The target was a creatinase N-terminal domain-containing protein from Eubacteriales, possibly just one domain of it.

Target sequence: MKYDSNRENVQIAAAWLREMGYDAWLTATRERSDPAVKAIFGSVVVGSGVYLVTKEGKAYLVANAIDVQEGRDSGVFDESRVYSGNFDEVTRQLFTDTLSGGTDEHPKLICLNYSAENPLADGMKLGLWKKLMKLLPNGCDFRPSTPLYSQLKLD

Starting minibinder sequence: NQRPLTPAERAVTATFLRDLLREVDSSDLSPEDAARLKALIREVLRIIERMNSSGSSPELEAEFRKAMRSFLRHLREIGQ

Predicted starting complex, target first:
């Protein structure tokens, strides 16, 4: 009921990823840096957060102990990982577990939220790019998530 | 990589990279890191413009991937 559209958004995103031949959709936030994560996923991490959807339809959350509970109760995420002062370590491990194995010839194709045309799909800044490059395994390439947003339920 | 950007994805990427150039100017990066990052971003943008004006080709796609990897590697190096 409360999170029905948010659970549906995960499946819409996963189907779109498969249709496009992409491996994952990744949103990383700090200080509420992504304008749309609450509307999309139903819960929000006020501190540093990660929202990851794979083409297999799995959804992952990284959140601090205070913010993680709503995400767990929502039924949106298949796995929620908790950090306490070790955000980078927890996040690196998630990325290693889910996004490893790409090569220059066959990269993992990761959708990120960057767009000049849709402000809801424009959550990437230089600082977040630097953080993601530090934490992601080698062999990742990136695609904009903008076309996905027209299919999501944002209300 | 085997999945080139569509023309629409190239346009979005180019707009994002132009915005990133402006953000680098207001960043706390060292002058050397900022200058190199901007040069790498501009190289990607120049290749996108060639793809848009003359049509994409396997050669241009390889140049784009190489330039993009150089940009991302430098970003990784400065991110530690």
């Amino acid at each position: 009921m409360k999170y029905d559209s948010n659970r549906e958004n995960v499946q819409i995103a996963a189907a779109w990823l498969r249709e496009m031949g992409y491996d994952a959709w990744l949103t990383a936030t700090r200080e509420r840096s992504d304008p749309a994560v609450k509307a999309i996923f139903g819960s929000v991490v006020v501190g540093s957060g990660v929202y990851l959807v794979t083409k297999e339809g799995k959804a992952y959350l990284v959140a601090n102990a205070i913010d993680v509970q709503e995400g767990r109760d929502s039924g949106v995420f298949d796995e929620s990982r908790v950090y306490s002062g070790n955000f980078d370590e927890v996040t690196r491990q998630l990325f290693t577990d889910t996004l490893s194995g790409g090569t220059d010839e066959h990269p993992k194709l990761i959708c990120l939220n960057y767009s000049a045309e849709n402000p809801l799909a424009d959550g990437m800044k230089l600082g977040l790019w630097k953080k993601l490059m530090k934490l992601l395994p080698n062999g990742c390439d990136f695609r904009p998530s903008t076309p996905l947003y027209s299919q999501l339920k944002l209300d | 990589n085997q999945r080139p950007l569509t023309p629409a994805e190239r346009a979005v990427t180019a707009t994002f990279l132009r915005d990133l150039l402006r953000e680098v100017d207001s960043s706390d990066l060292s002058p050397e890191d900022a200058a190199r990052l901007k040069a790498l971003i501009r190289e990607v943008l120049r290749i996108i413009e060639r793809m848009n004006s003359s049509g994409s080709s396997p050669e241009l796609e390889a140049e784009f991937r190489k330039a993009m990897r150089s940009f991302l590697r430098h970003l990784r190096e400065i991110g530690q």

All structures and binding outcomes described here were predicted by computation, and none was measured in an experiment.

## Mutant 1: positions 69 and 75

R69Y+L75E was far inferior to the starting design by the score, and was dropped. Both residues sat in the binder's third helix, where R69 had formed a salt bridge with target D104 and L75 had rested against target W129, K130 and M133. The mutant could not be placed reliably on the target. Losing a charge pair and putting a carboxylate on a largely nonpolar patch could each have been costly.

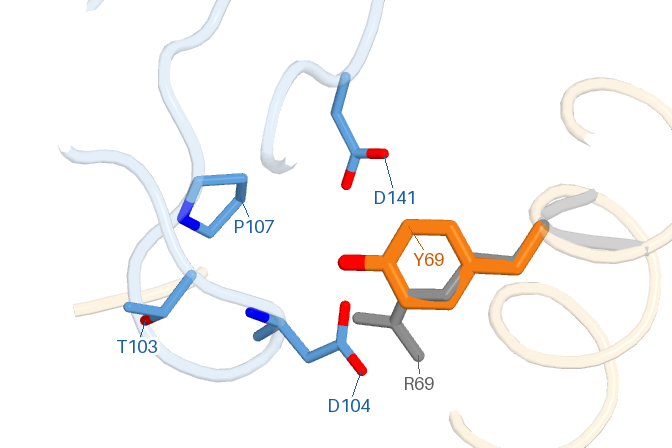
R69Y overlaid on the earlier design's pose near target T103, D104, P107 and D141, with the old side chain gray, the new one orange and target residues blue. Each close-up shows one of several predicted models, with close polar atoms joined by dashes; a bond that most other predictions lack is treated as absent in the text.

## Mutant 2: position 65

R65A was predicted to boost binding, and this mutant became the working design. Neither arginine nor alanine at this third-helix position kept a steady contact with the target, so the contacts did not explain the gain. Alanine's preference for helices may have contributed.

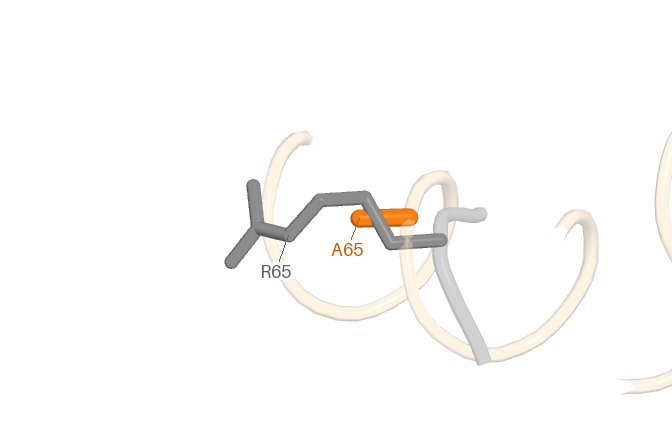
R65A, with no target residue close enough to be drawn.

## Mutant 3: positions 76 and 80

With R76M+Q80K, predicted affinity fell steeply, and the working design was kept. Binder R76, in the third helix, had hydrogen-bonded to target N138 and to the backbone of M133 and L136, which a methionine side chain cannot do in the same way. The terminal Q80 had only grazed target K134, where a lysine might meet repulsion. No trustworthy binding arrangement emerged, and the two effects could not be separated.

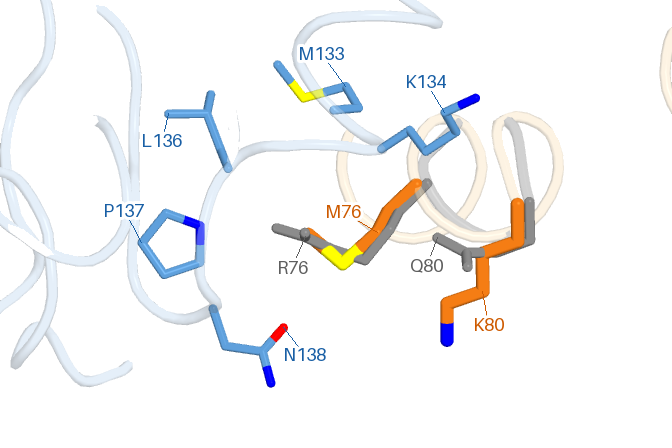
R76M+Q80K with target M133, K134, L136, P137 and N138.

## Mutant 4: positions 2, 9, 72 and 76

The Q2M+E9N+L72I+R76N mutant was expected to be a much weaker binder and was set aside. In the working design, Q2 in the opening loop hydrogen-bonded to target D141 and R143, and E9 in the first helix to target Y22. Binder L72 lay against target W129, M133 and F142, while R76 reached the target backbone. With all of these altered, the model found no dependable pose, and no single substitution could be blamed.

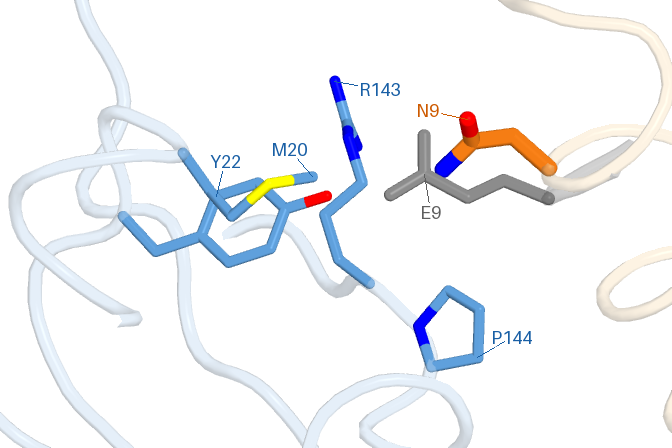
E9N overlaid on the earlier design's pose, with target M20, Y22, R143 and P144.

## Mutant 5: position 15

T15S left predicted affinity about the same and was not adopted. Threonine and serine at this first-helix position both just brushed target A116, suggesting that threonine's extra methyl group contributed little.

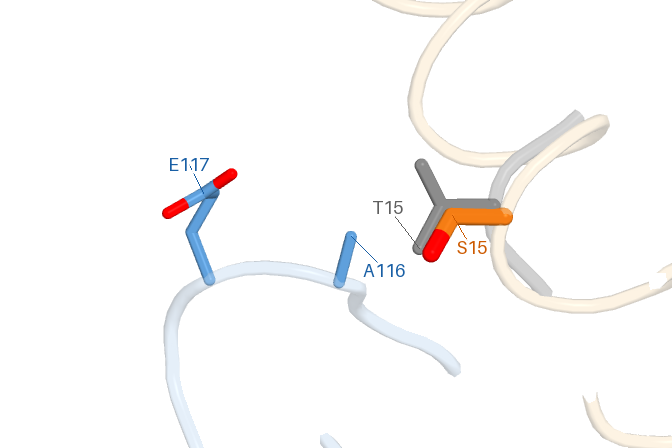
T15S beside target A116 and E117.

## Mutant 6: position 72

Predicted affinity rose sharply with L72T, which entered the working design. The smaller threonine gave up leucine's contact with target W129 but stayed against M133 and F142. Elsewhere, binder T13 met target Y114, and binder R69 gained a hydrogen bond to the backbone of target D104 and a salt bridge with D141. A shorter side chain may have let the third helix settle more favorably, so that one lost contact was repaid at other positions.

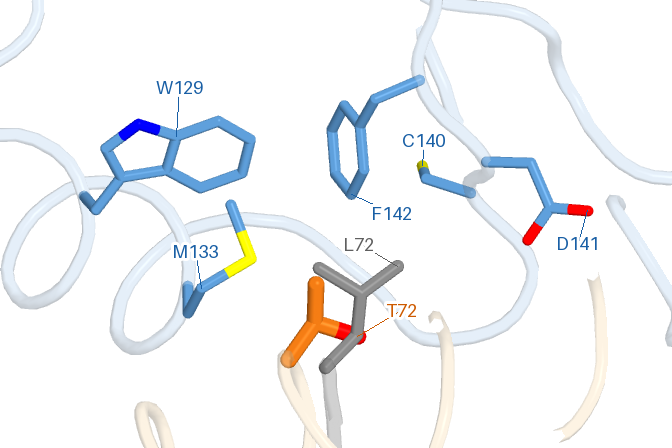
L72T among target W129, M133, C140, D141 and F142.

## Mutant 7: positions 2, 5, 23 and 72

Q2D+L5Y+E23W+T72M was predicted to diminish binding greatly and was discarded. Binder D2 lost glutamine's hydrogen bonds to target D141 and R143, perhaps because it was shorter and shared the charge of D141. In the first helix, W23 lost glutamate's hold on target K125 and L126.

Binder Y5 did add a hydrogen bond to the backbone of target F142, and M72 reached target W129 while leaving M133. However, the pose shifted and the first helix lost contacts with target Y114, S115 and A116. The local gains apparently could not offset this rearrangement.

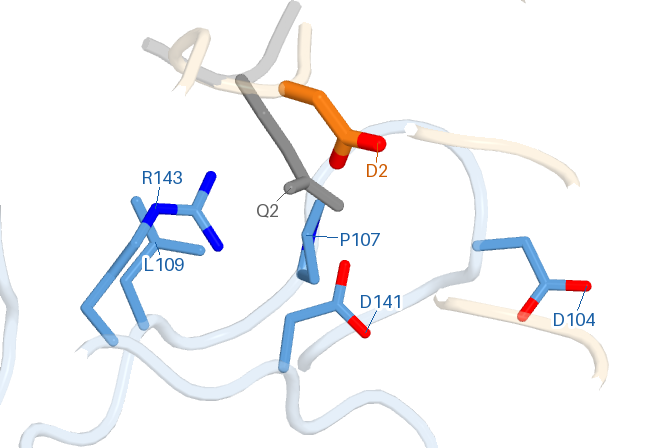
Q2D with target D104, P107, L109, D141 and R143.

## Mutant 8: position 80

By the score, Q80Y was far inferior, so the glutamine stayed. The binder's last residue had made only glancing contact with target K134, yet with tyrosine there the complex could not be modelled with confidence. A bulky ring may fit poorly at this edge, but the faint original contact did not account for so large a loss.

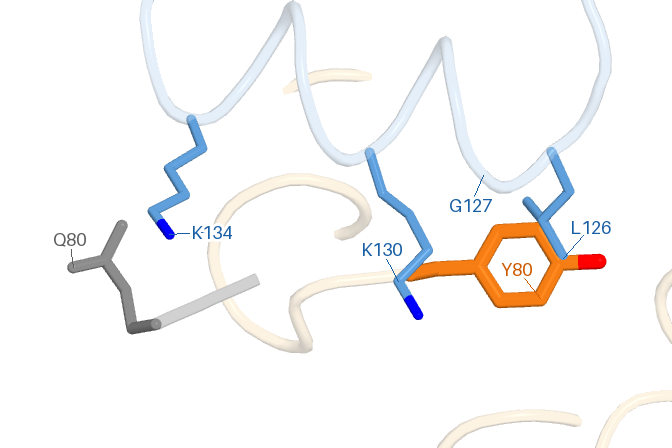
Q80Y overlaid on the earlier design's pose, with target L126, G127, K130 and K134.

## Mutant 9: positions 23 and 64

E23Q+F64R gave what was expected to be a stronger binder, and both substitutions were carried forward. Binder Q23 kept glutamate's contacts with target K125 and L126, including the hydrogen bond to the L126 backbone, so a negative charge seemed unnecessary there. In the third helix, F64 had lacked a steady partner, whereas R64 formed a salt bridge with target D141, despite lying near the like-charged target R143.

Binder M68 also reached target W129, while binder R69 lost its bridge to D141 and its hydrogen bond to the D104 backbone. The new salt bridge was a plausible source of the gain, but neither substitution was tested alone.

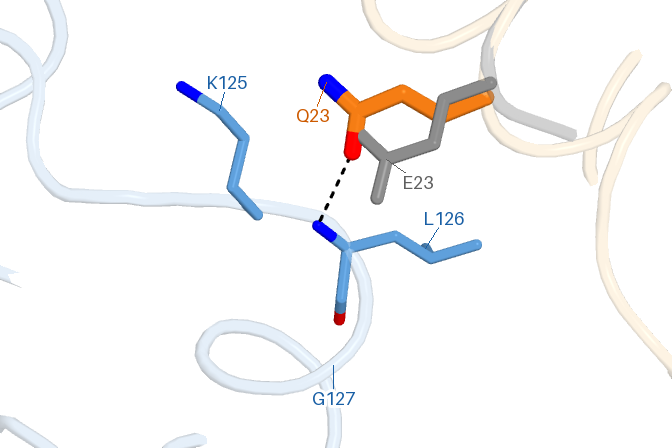
E23Q next to target K125, L126 and G127.

## Mutant 10: positions 5, 16, 64 and 71

Predicted affinity fell a long way with L5F+F16I+R64G+F71R, and none of these was retained. Binder L5 had leaned on target R143, F16 on Y114 and W129, and F71 on W129, while R64 had paired with D141. The substitutions took away the aromatic rings beside W129 and the R64 salt bridge, and put a flexible glycine into a helix. Any of these might explain why no convincing pose was found.

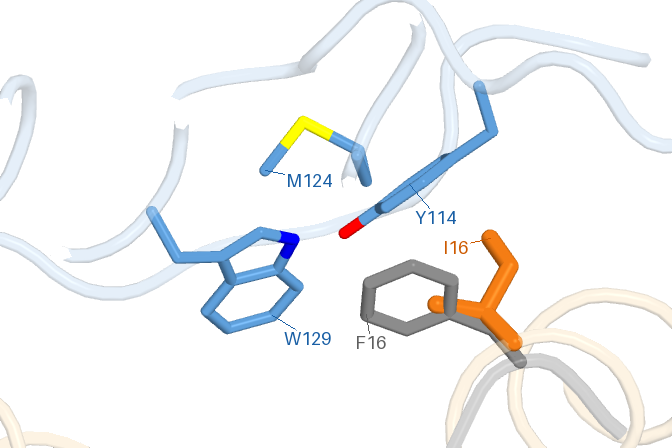
F16I near target Y114, M124 and W129.

## Mutant 11: positions 12, 15, 78 and 79

V12A+T15S+I78A+G79P was superior by the score and became the working design. In the first helix, the smaller A12 and S15 preserved the contacts with target S115, P144 and A116. In the binder's tail, A78 gave up isoleucine's contact with target K130 and hydrogen-bonded through its backbone to target K134, as did binder L75. P79, like the glycine before it, only skimmed K134.

Binder F16 also gained target M124, while binder T13 lost Y114, M68 lost W129, and R3 lost a backbone hydrogen bond to R143. Proline may have stiffened the tail in a shape suited to K134, but the gain belonged to the set, and T15S alone had been neutral earlier.

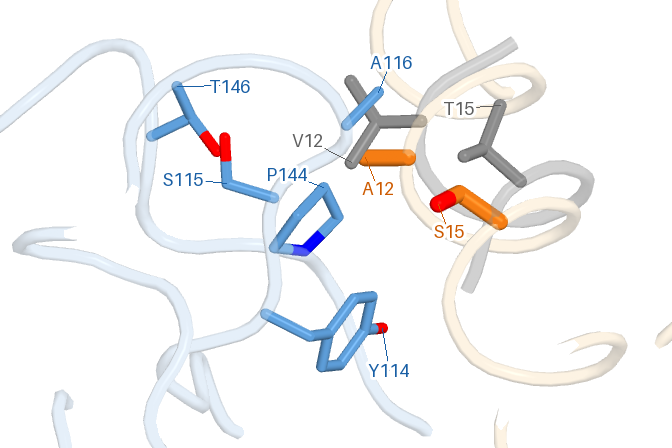
V12A+T15S with target Y114, S115, A116, P144 and T146.

## Mutant 12: position 8

A8E made no clear difference to predicted binding and was left out. Neither residue at this first-helix position engaged the target steadily. Binder D19 came near the like-charged target D122, with no evident net cost.

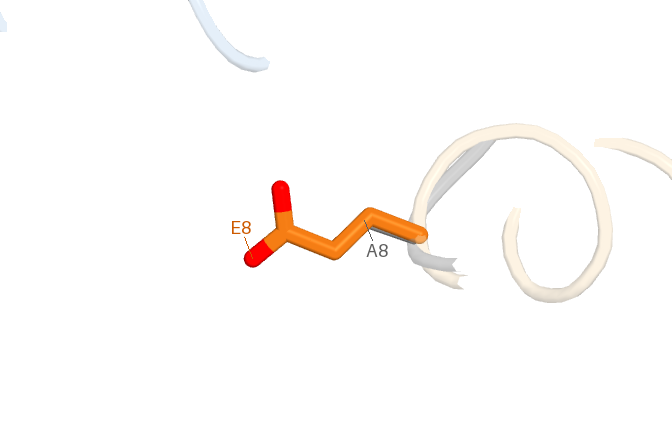
A8E, with no target residue within drawing range.

## Mutant 13: position 16

F16G was about level with the working design by the score and was not taken up. The phenylalanine had contacted target Y114, M124 and W129, whereas glycine scarcely reached Y114. Binder A12 and S15 also lost their contacts with target S115 and A116, but binder T13 met Y114 and S15 hydrogen-bonded to target E117. These adjustments may have compensated for the missing ring, which was less essential than its contacts suggested.

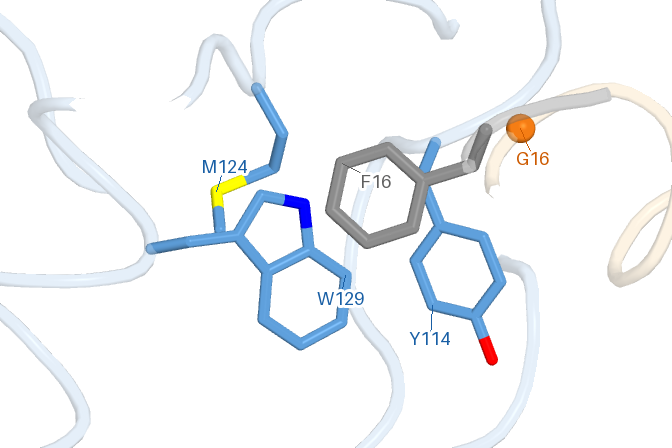
F16G with target Y114, M124 and W129.

## Mutant 14: positions 3 and 16

Predicted affinity held roughly steady with R3P+F16G, and the working design was unchanged. In the binder's opening loop, P3 traded arginine's hydrogen bond to target Y22 for nonpolar contact with Y22 and L109 and a backbone hydrogen bond to R143. G16 again made only faint contact. Binder T13, M68 and R76 gained contacts, while A12, S15 and L75 lost some, and the exchanges appeared to balance.

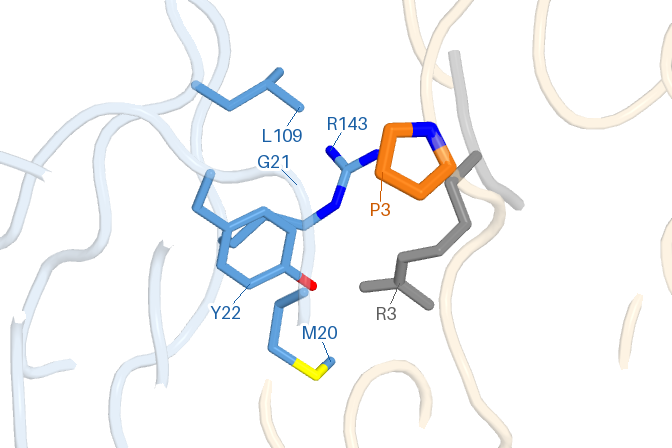
R3P beside target M20, G21, Y22, L109 and R143.

## Mutant 15: positions 23 and 75

Q23W+L75S was predicted to diminish binding severely and was rejected. Binder W23 touched target L126 and K130, but lost glutamine's contact with K125 and its hydrogen bond to the L126 backbone. Binder S75 stayed near target W129 and M133 but no longer engaged K130 or K134. Both the lost hydrogen bonds and serine's smaller nonpolar surface could have mattered.

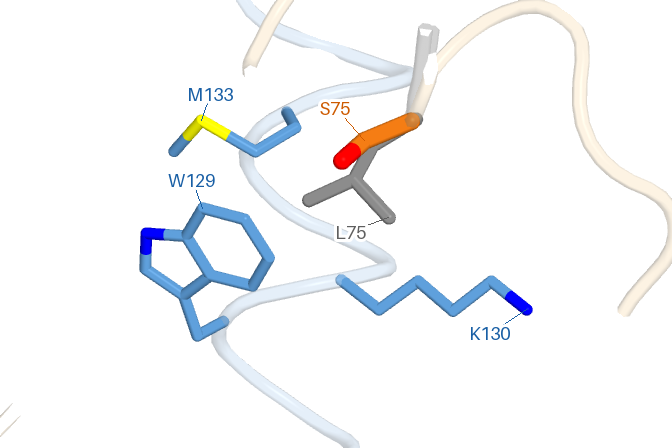
L75S facing target W129, K130 and M133.

## Mutant 16: position 1

With N1L, predicted binding was essentially unchanged, and the asparagine was kept. Both versions of the binder's first residue made only marginal contact with target E105 and H106, a polar loop that probably offered leucine little to bury itself against.

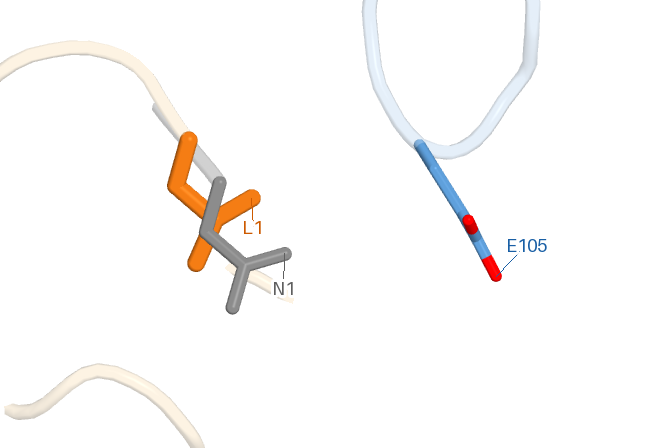
N1L near target E105.

## Mutant 17: position 23

The Q23R mutant was expected to be a far weaker binder and was not carried forward. Arginine still touched target L126 but lost the hydrogen bond to its backbone and the contact with K125, whose positive charge may have repelled it. Contacts shifted along the first helix, and binder Q2 lost its hydrogen bond to target R143. Glutamate and glutamine both offer an oxygen that can accept a backbone hydrogen bond, while arginine and tryptophan do not, which could explain the pattern at this position.

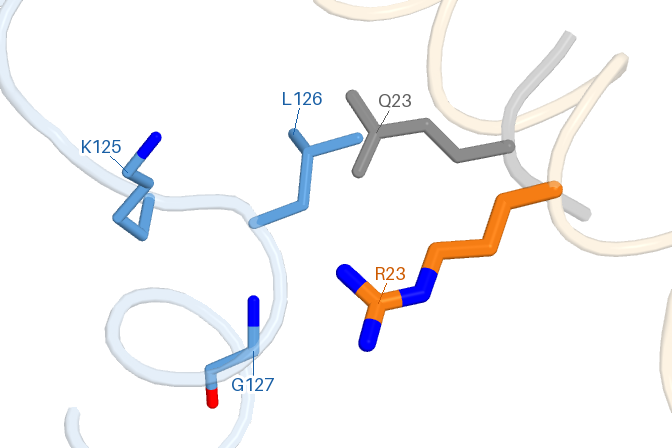
Q23R with target K125, L126 and G127.

## The final design and the target's preferences

The best design overall was mutant 11, which carried V12A+T15S+E23Q+F64R+R65A+L72T+I78A+G79P relative to the start. It was far superior to the starting design by the score, and its interface was predicted with confidence.

Final sequence: NQRPLTPAERAATASFLRDLLRQVDSSDLSPEDAARLKALIREVLRIIERMNSSGSSPELEAERAKAMRSFTRHLREAPQ

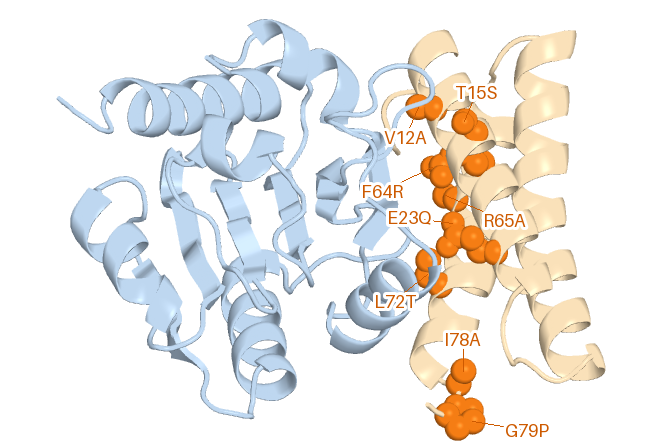
The whole final complex, with the target pale blue, the binder pale orange and side chains that differ from the start shown as orange spheres.

The predictions favored a binder that covered the target helix bearing L126, W129 and M133 with nonpolar side chains, here L20, F71 and L75. Binder position 72 did better with a small threonine than with leucine, the largest gain from a single substitution. Small residues sufficed at binder positions 12 and 15, and even the ring of F16 could be spared.

Around that patch, the predictions favored well-matched polar groups. Binder position 23 suited glutamine or glutamate, able to hydrogen-bond to the backbone of target L126. Binder R64 and R69 paired with target D141 and D104, R76 bonded to the backbone of target L136, and the A78 and P79 tail lay by target K134. At the other end, binder Q2 and E9 hydrogen-bonded to target R143 and Y22. The support for these residues, position 23 aside, came from their contacts and from combined substitutions.

The clearest things to avoid were arginine at binder position 23 and tyrosine at position 80, each very damaging on its own in the predictions. Tryptophan at 23, polar or charged replacements for F71 or L75, and removal of R64, R69 or R76 appeared only in combinations, but all of those were predicted to bind far more weakly.